# Two helices against a nuclease: a walk through the edits

Target, a putative pre-16S rRNA nuclease from an Actinomycetota bacterium: MTTGLALVRKIALDIGSKRIGIAITDETNTLARPLTTIERSNVKTEAKMLTRIIKENEVDIIVAGMPVDLKGAKGVAAQNIEEYLEKLDKLTDTPIIRYDERFTTKIAEDFLRASGLKKGKRKKIIDEAAATIILQNYLEHAKKNQA

Starting binder, a 66-residue minibinder: ESRKERIRKEFKKIPKMFLGKLKRILKEKEKKEEKGEDDDELEEEEDKLLNSFIELLALYVKLMNQ

Every structure and every effect on binding described here was computed; nothing was measured at the bench.

## The site

The binder's two helices both face the target. In the starting model, binder Phe11 and Leu57 met target Phe111, while Phe18 and Phe53 met target Leu117. Further along helix 2, binder Ile54 sat among target Pro34, Ile125, Ala129 and Thr132. The rim was more polar: binder Glu55 lay against target Arg33, and binder Lys62 paired with target Glu140, close to target Lys143. Each trial below is compared with the running best, which changes only when a trial is adopted.

## Trial 1: K23Q and K62Y

This trial joined K23Q on helix 1 to K62Y near the end of helix 2. The predicted effect was strongly positive, and both edits were carried forward. Residue 23 had no steady target contact before or after. Lys62 had touched target Gln136 and Glu140, with a salt bridge to Glu140 but target Lys143 crowding it with like charge. Tyr62 instead lay against target Thr30 and Leu31, where an aromatic ring probably suits the leucine. The pose also shifted, and the two edits were not separated.

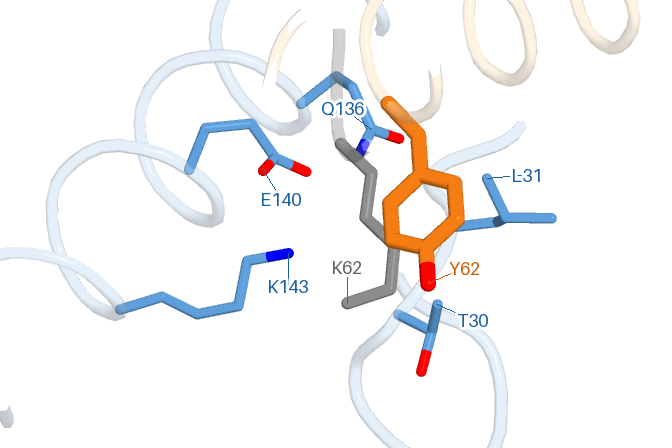
K62Y in close-up, with the old side chain gray, the new one orange and target residues Thr30, Leu31, Gln136, Glu140 and Lys143 blue. The close-ups each come from a single predicted structure, whose polar contacts are dashed; only those that persist from model to model count as bonds in the text.

## Trial 2: I54L

I54L, in the middle of helix 2, had a strongly negative predicted effect and was dropped. Ile54 had nestled against target Pro34, Glu128, Ala129 and Thr132; with Leu54, the modelling no longer settled on a trustworthy placement. The two side chains match in size and polarity, so the likely difference is shape: this pocket seems to suit isoleucine's branching.

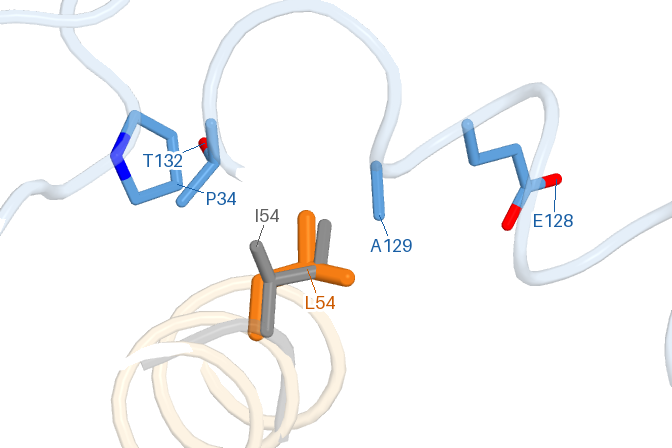
I54L in close-up, with target residues Pro34, Glu128, Ala129 and Thr132.

## Trial 3: N51L

For N51L, one turn earlier on helix 2, the predicted effect was strongly negative, so Asn51 stayed. Leu51 kept the contact with target Pro34 and even added target Ile125. Binder Glu43 and Glu46 also gained salt bridges to target Lys123. Yet the pose shifted, and binder Phe11 and Pro15 came away from target Phe111. The local gains perhaps did not repay that loss on helix 1.

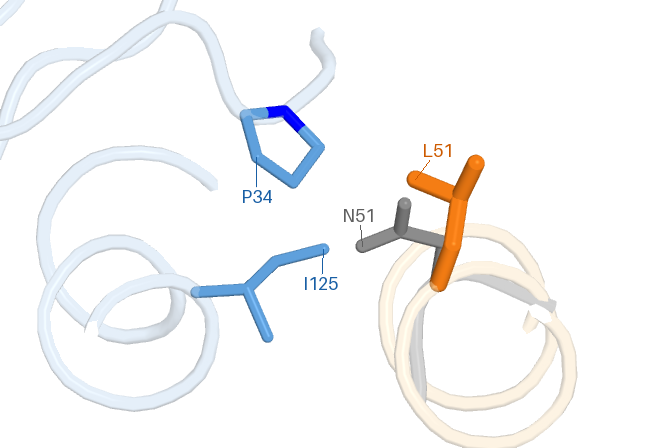
N51L in close-up, the old binder laid onto the new pose, with target residues Pro34 and Ile125.

## Trial 4: L57N

L57N put a polar side chain on the inner face of helix 2. Its predicted effect was strongly negative, and the running best was unchanged. Leu57 had rested on target Ala108, Phe111 and Ile133, a greasy patch. Asn57 left the model without a dependable pose, plausibly because a polar amide is poorly matched to such surroundings.

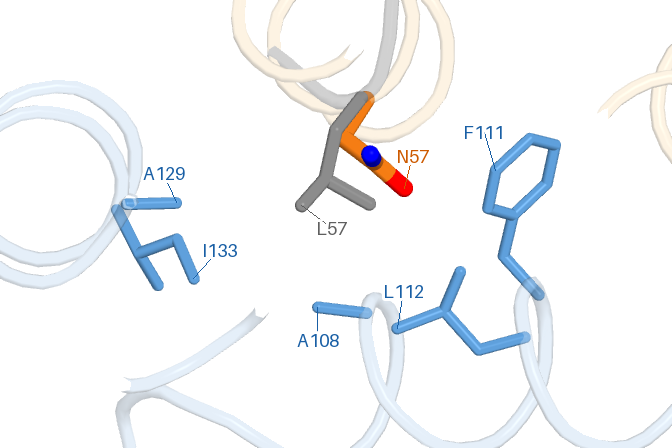
L57N in close-up, the variant laid onto the earlier design's pose, with target residues Ala108, Phe111, Leu112, Ala129 and Ile133.

## Trial 5: A58K

A58K replaced a small side chain with a long, charged one; a strongly negative predicted effect followed, and the edit was rejected. Ala58 had sat close against target Gln136. With Lys58 no reliable placement emerged, and the likely reason is lack of room for the added bulk and charge.

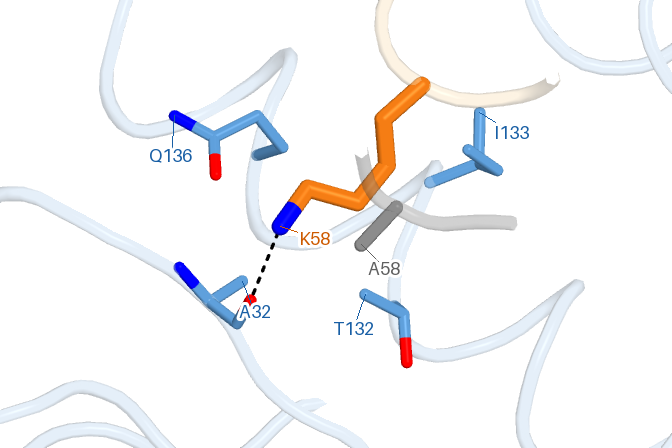
A58K in close-up, with target residues Ala32, Thr132, Ile133 and Gln136.

## Trial 6: A58P

The same position was then changed to proline, A58P. Again the predicted effect was strongly negative, and Ala58 was kept. Its contact with target Gln136 gave way to a model with no clear binding pose. Proline fits poorly in the middle of a helix, so damage to helix 2 itself is a reasonable suspicion.

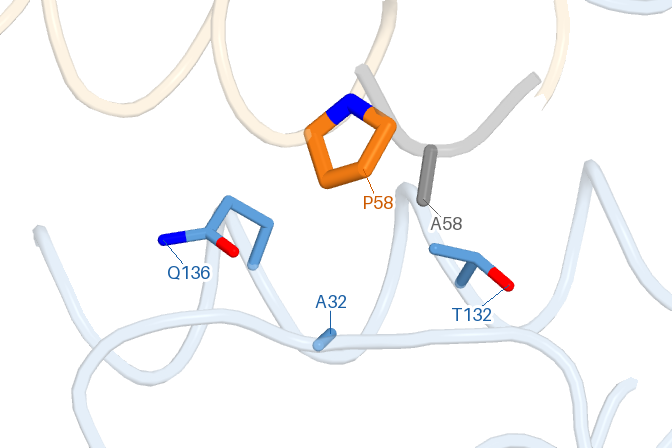
A58P in close-up, with target residues Ala32, Thr132 and Gln136.

## Trial 7: E55F

E55F exchanged an acid for an aromatic ring at the edge of helix 2. The predicted effect was negative, though not among the severe ones, and the edit was not kept. Phe55 still touched target Arg33 and added target Leu31, so contact was not lacking. What disappeared was the negative charge beside a positive arginine, which may be what counted.

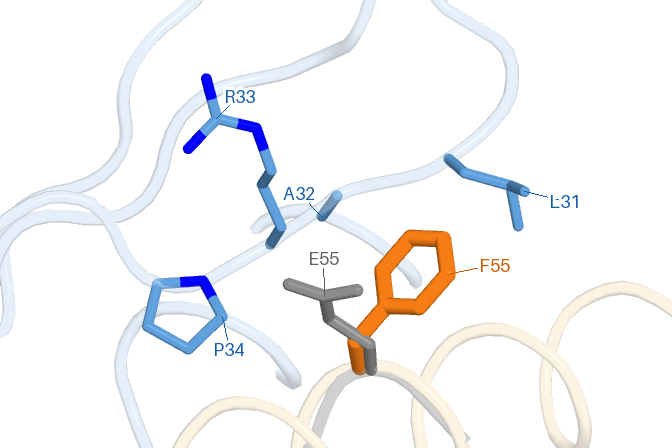
E55F in close-up, with target residues Leu31, Ala32, Arg33 and Pro34.

## Trial 8: V61K

With V61K, late in helix 2, the predicted effect was strongly negative; Val61 remained. Val61 had pressed on target Gln136, whereas the Lys61 variant had no well-defined pose. Placing a charged, longer chain where a compact hydrophobic one had fitted is the probable problem.

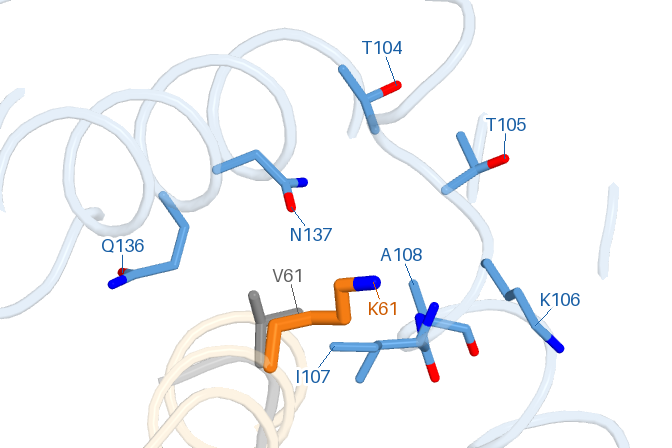
V61K in close-up, the variant laid onto the earlier design's pose, with target residues Thr104, Thr105, Lys106, Ile107, Ala108, Gln136 and Asn137.

## Trial 9: L19W and Y62M

L19W on helix 1 was paired with Y62M on helix 2. Together they had a negative predicted effect, and neither was adopted. Leu19 had met target Leu117, but Trp19 only grazed target Ser115, perhaps being too large for the spot. Met62 left target Thr30 and Leu31 for Gln136 and Glu140, and binder Gln66 lost its hydrogen bond to target Glu140. The blame cannot be divided.

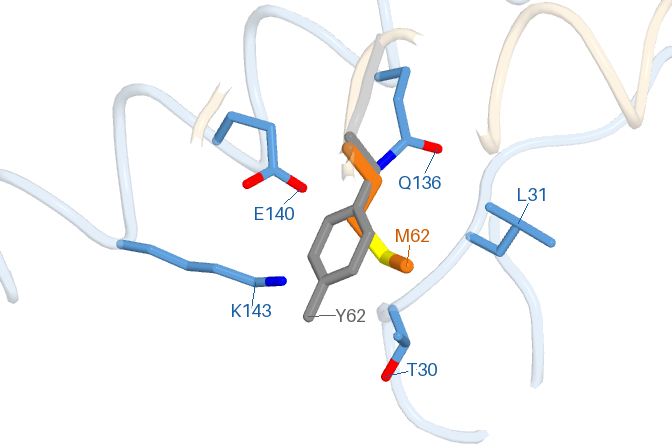
Y62M in close-up, the old binder laid onto the new pose, with target residues Thr30, Leu31, Gln136, Glu140 and Lys143.

## Trial 10: E55L

E55L removed the acid at position 55 once more, this time for leucine. The predicted effect was strongly negative, and Glu55 stayed in place. Leu55 lost target Arg33 and made only slight contact with target Leu31 and Ala32. The pose moved too: binder Phe18 left target Ile125, and Leu59 left target Leu31. As with E55F, a missing negative charge near Arg33 fits the result.

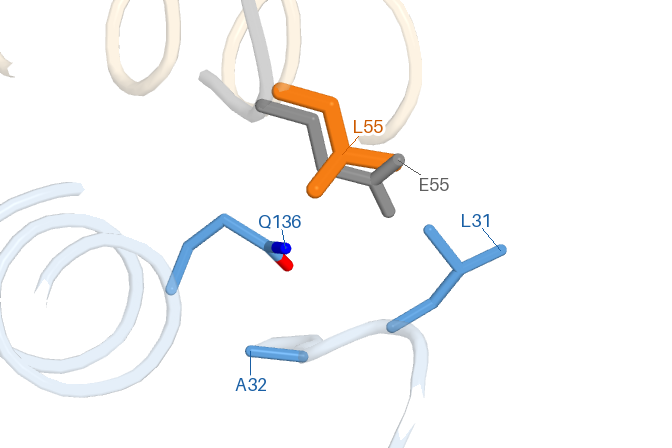
E55L in close-up, the old binder laid onto the new pose, with target residues Leu31, Ala32 and Gln136.

## Trial 11: F18Y

F18Y added a hydroxyl to an aromatic ring on helix 1. The predicted effect was neutral, and the running best kept Phe18. Both side chains rested on target Ile125. The ring they share probably supplies most of this contact, with the hydroxyl adding little either way.

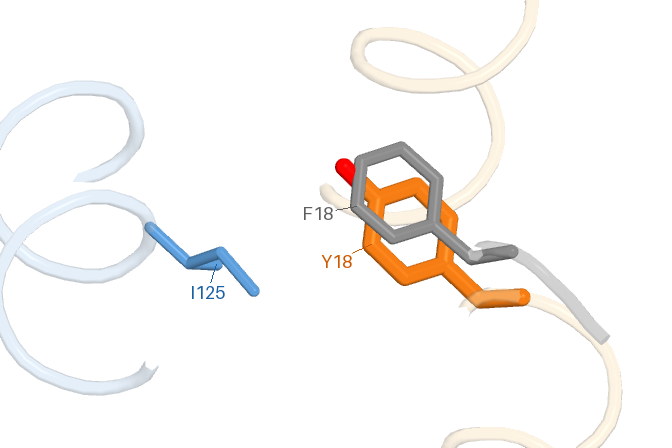
F18Y in close-up, with target residue Ile125.

## Trial 12: L57K and Y62L

Here L57K and Y62L were made together, with a strongly negative predicted effect; both were discarded. Leu57 had covered target Ala108, Phe111 and Ile133, while Lys57 merely brushed target Leu31. Leu62 moved from target Thr30 and Leu31 to Ile125, Glu128 and Ala129 in a quite different pose. A charge replacing Leu57 on a greasy patch is a likely contributor, but the pair was not separated.

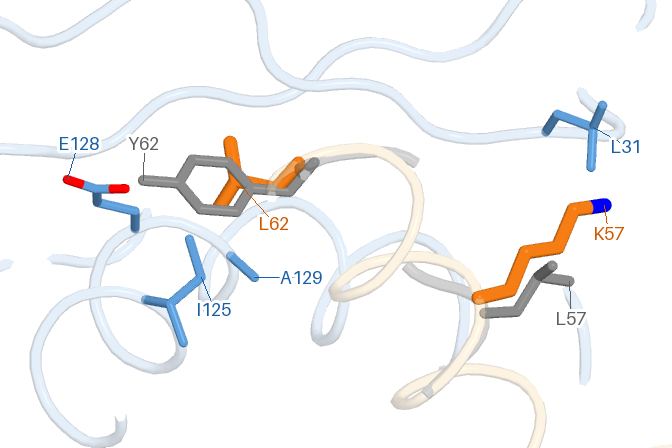
Y62L and L57K in close-up, the old binder laid onto the new pose, with target residues Leu31, Ile125, Glu128 and Ala129.

## Trial 13: I14N

I14N brought a polar residue to helix 1, and the predicted effect was strongly negative; Ile14 was retained. Ile14 had leaned on target Phe111, but Asn14 held no steady contact. In the shifted pose binder Phe11 also lost Phe111, while binder Glu43 and Asp47 gained salt bridges to target Lys121. Those charge pairs seemingly did not make up for the weakened hydrophobic contact.

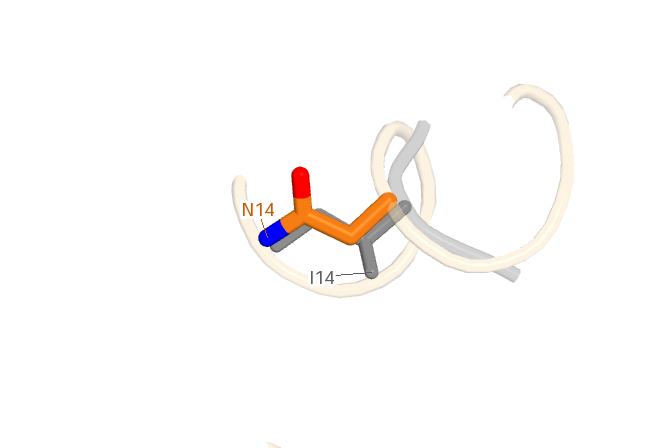
I14N in close-up, the old binder laid onto the new pose, with no target residue close enough to be drawn.

## Trial 14: K12I and L57F

K12I on helix 1 accompanied L57F on helix 2. The pair's predicted effect was strongly negative, so neither went forward. Residue 12 touched nothing steadily in either version. Phe57 kept target Ala108 and gained Ile107 but lost Phe111 and Ile133, and binder Met64 lost Ile107. The larger ring may not fit as leucine did, though K12I cannot be ruled out.

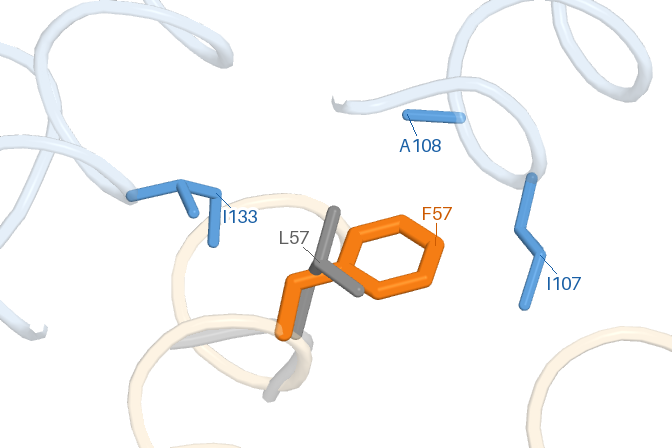
L57F in close-up, the old binder laid onto the new pose, with target residues Ile107, Ala108 and Ile133.

## Trial 15: E55P and M64T

E55P and M64T, both on helix 2, had a strongly negative predicted effect in combination and were set aside. Pro55 still touched target Arg33, and Thr64 still touched target Ile107. Elsewhere the pose shifted: binder Phe11 lost target Phe111, and Asn51 lost target Pro34. Proline's poor fit in a helix, along with the lost acid, could account for this, but M64T was never tested alone.

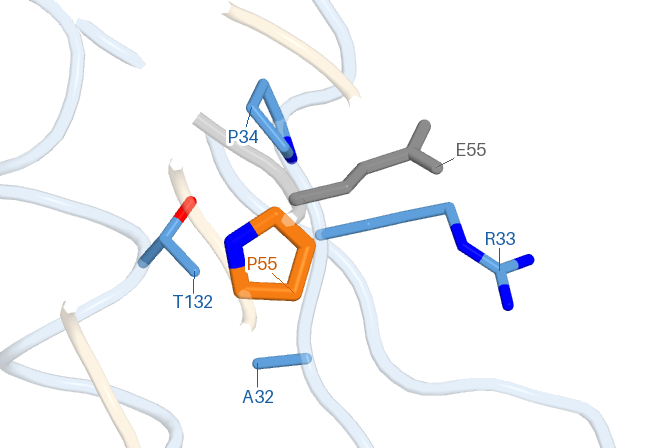
E55P in close-up, with target residues Ala32, Arg33, Pro34 and Thr132.

## Trial 16: L49V

L49V trimmed a helix 2 residue that had no steady target contact before or after. The predicted effect was positive, and Val49 joined the running best. The pose shifted so that binder Phe18 and Leu19 reached target Phe111, with Leu19 also touching Ala114, while Phe11 and Pro15 let go of Phe111. The contacts do not show why so indirect an edit helped.

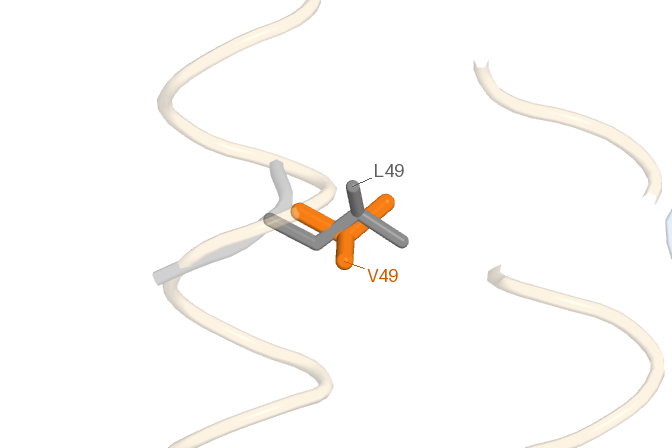
L49V in close-up, the old binder laid onto the new pose, with no target residue close enough to be drawn.

## Trial 17: P15S

P15S replaced a proline within helix 1. The predicted effect was positive, and Ser15 was carried forward. Residue 15 only skimmed target Phe111 in both versions, but binder Phe11 and Leu57 each gained contact with target Ile107. Serine is easier to accommodate in a helix than proline, which may have let the neighbours settle better.

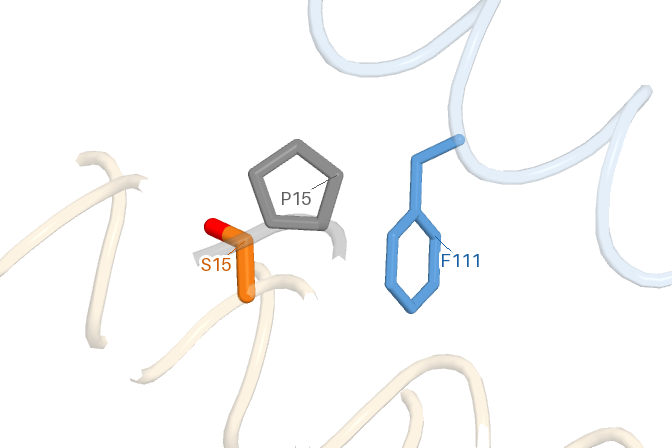
P15S in close-up, with target residue Phe111.

## Trial 18: F53L and A58I

F53L and A58I altered two inward-facing residues of helix 2. Their joint predicted effect was strongly negative, and both were refused. Phe53 had covered target Ala108 and Phe111; Leu53 just reached Ile125. Ile58 kept Gln136 and added target Thr132 and Ile133, yet the pose shifted. Losing an aromatic ring and crowding a small position are both plausible causes, not separable here.

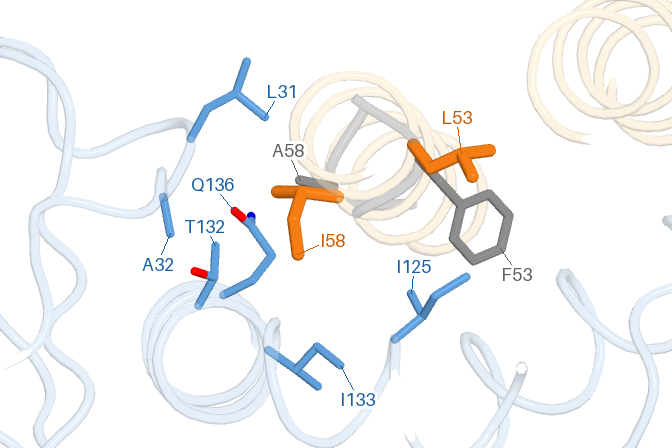
A58I and F53L in close-up, the old binder laid onto the new pose, with target residues Leu31, Ala32, Ile125, Thr132, Ile133 and Gln136.

## Trial 19: L19P

L19P placed a proline in helix 1, with a strongly negative predicted effect, and Leu19 was kept. Pro19 held on to target Ala114 and Ser115 but lost Phe111. Binder Gln23 also lost its hydrogen bond to the backbone of target Ala114. A smaller hydrophobic surface and a disturbed helix would both fit.

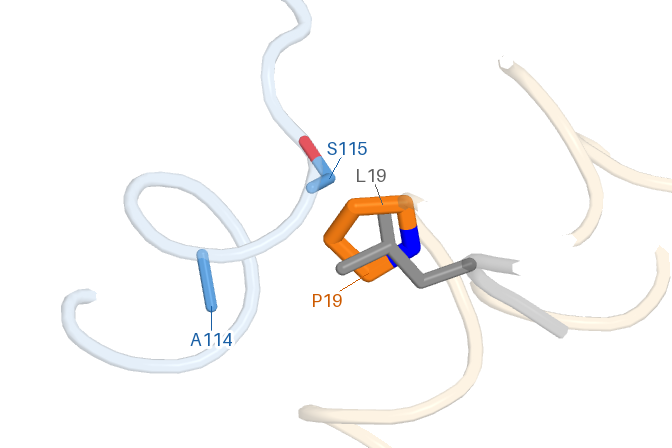
L19P in close-up, the old binder laid onto the new pose, with target residues Ala114 and Ser115.

## The final design

The overall best is the design from Trial 17, carrying K23Q, K62Y, L49V and P15S. Its predicted gain over the start is large.

Final binder: ESRKERIRKEFKKISKMFLGKLQRILKEKEKKEEKGEDDDELEEEEDKVLNSFIELLALYVYLMNQ

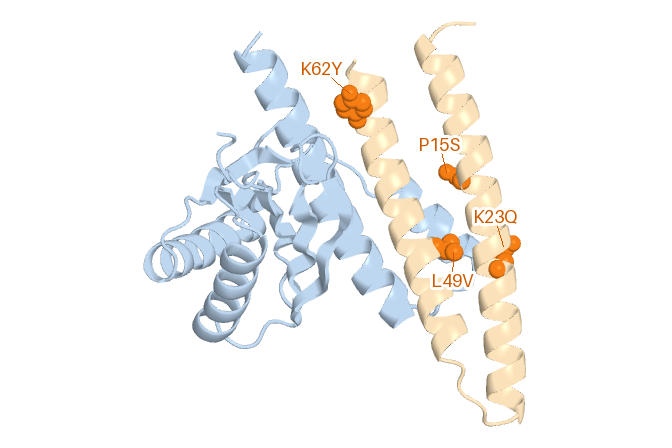
The whole final complex, with the target pale blue, the binder pale orange and the side chains that differ from the start as orange spheres.

## What this target wants from a binder

The predictions favor a hydrophobic core spread over both helices. On helix 1, Phe18 and Leu19 cover target Phe111; position 18 tolerates tyrosine, while position 19 favors leucine over proline, and probably over tryptophan. Ile14 should stay hydrophobic. On helix 2, Ile54 is favored over even leucine, and Leu57 over asparagine, with lysine and phenylalanine also faring badly in paired edits. Phe53 looks valuable, though it was only changed alongside A58I.

Position 58 calls for something small, and Val61 should not become lysine. Asn51 beside target Pro34 is better left polar than made leucine. Glu55 belongs near target Arg33: every replacement there lost ground, although proline came with a second edit. Tyr62 against target Thr30 and Leu31 is the best choice seen, but its effect was never isolated.

Acids at positions 43, 46 and 47 pair with target Lys121 in the final model, but were not themselves tested. Similar salt bridges appeared in rejected designs, so they seem unable to rescue a damaged core. Above all, the predictions advise against prolines within the helices and charges on the greasy face.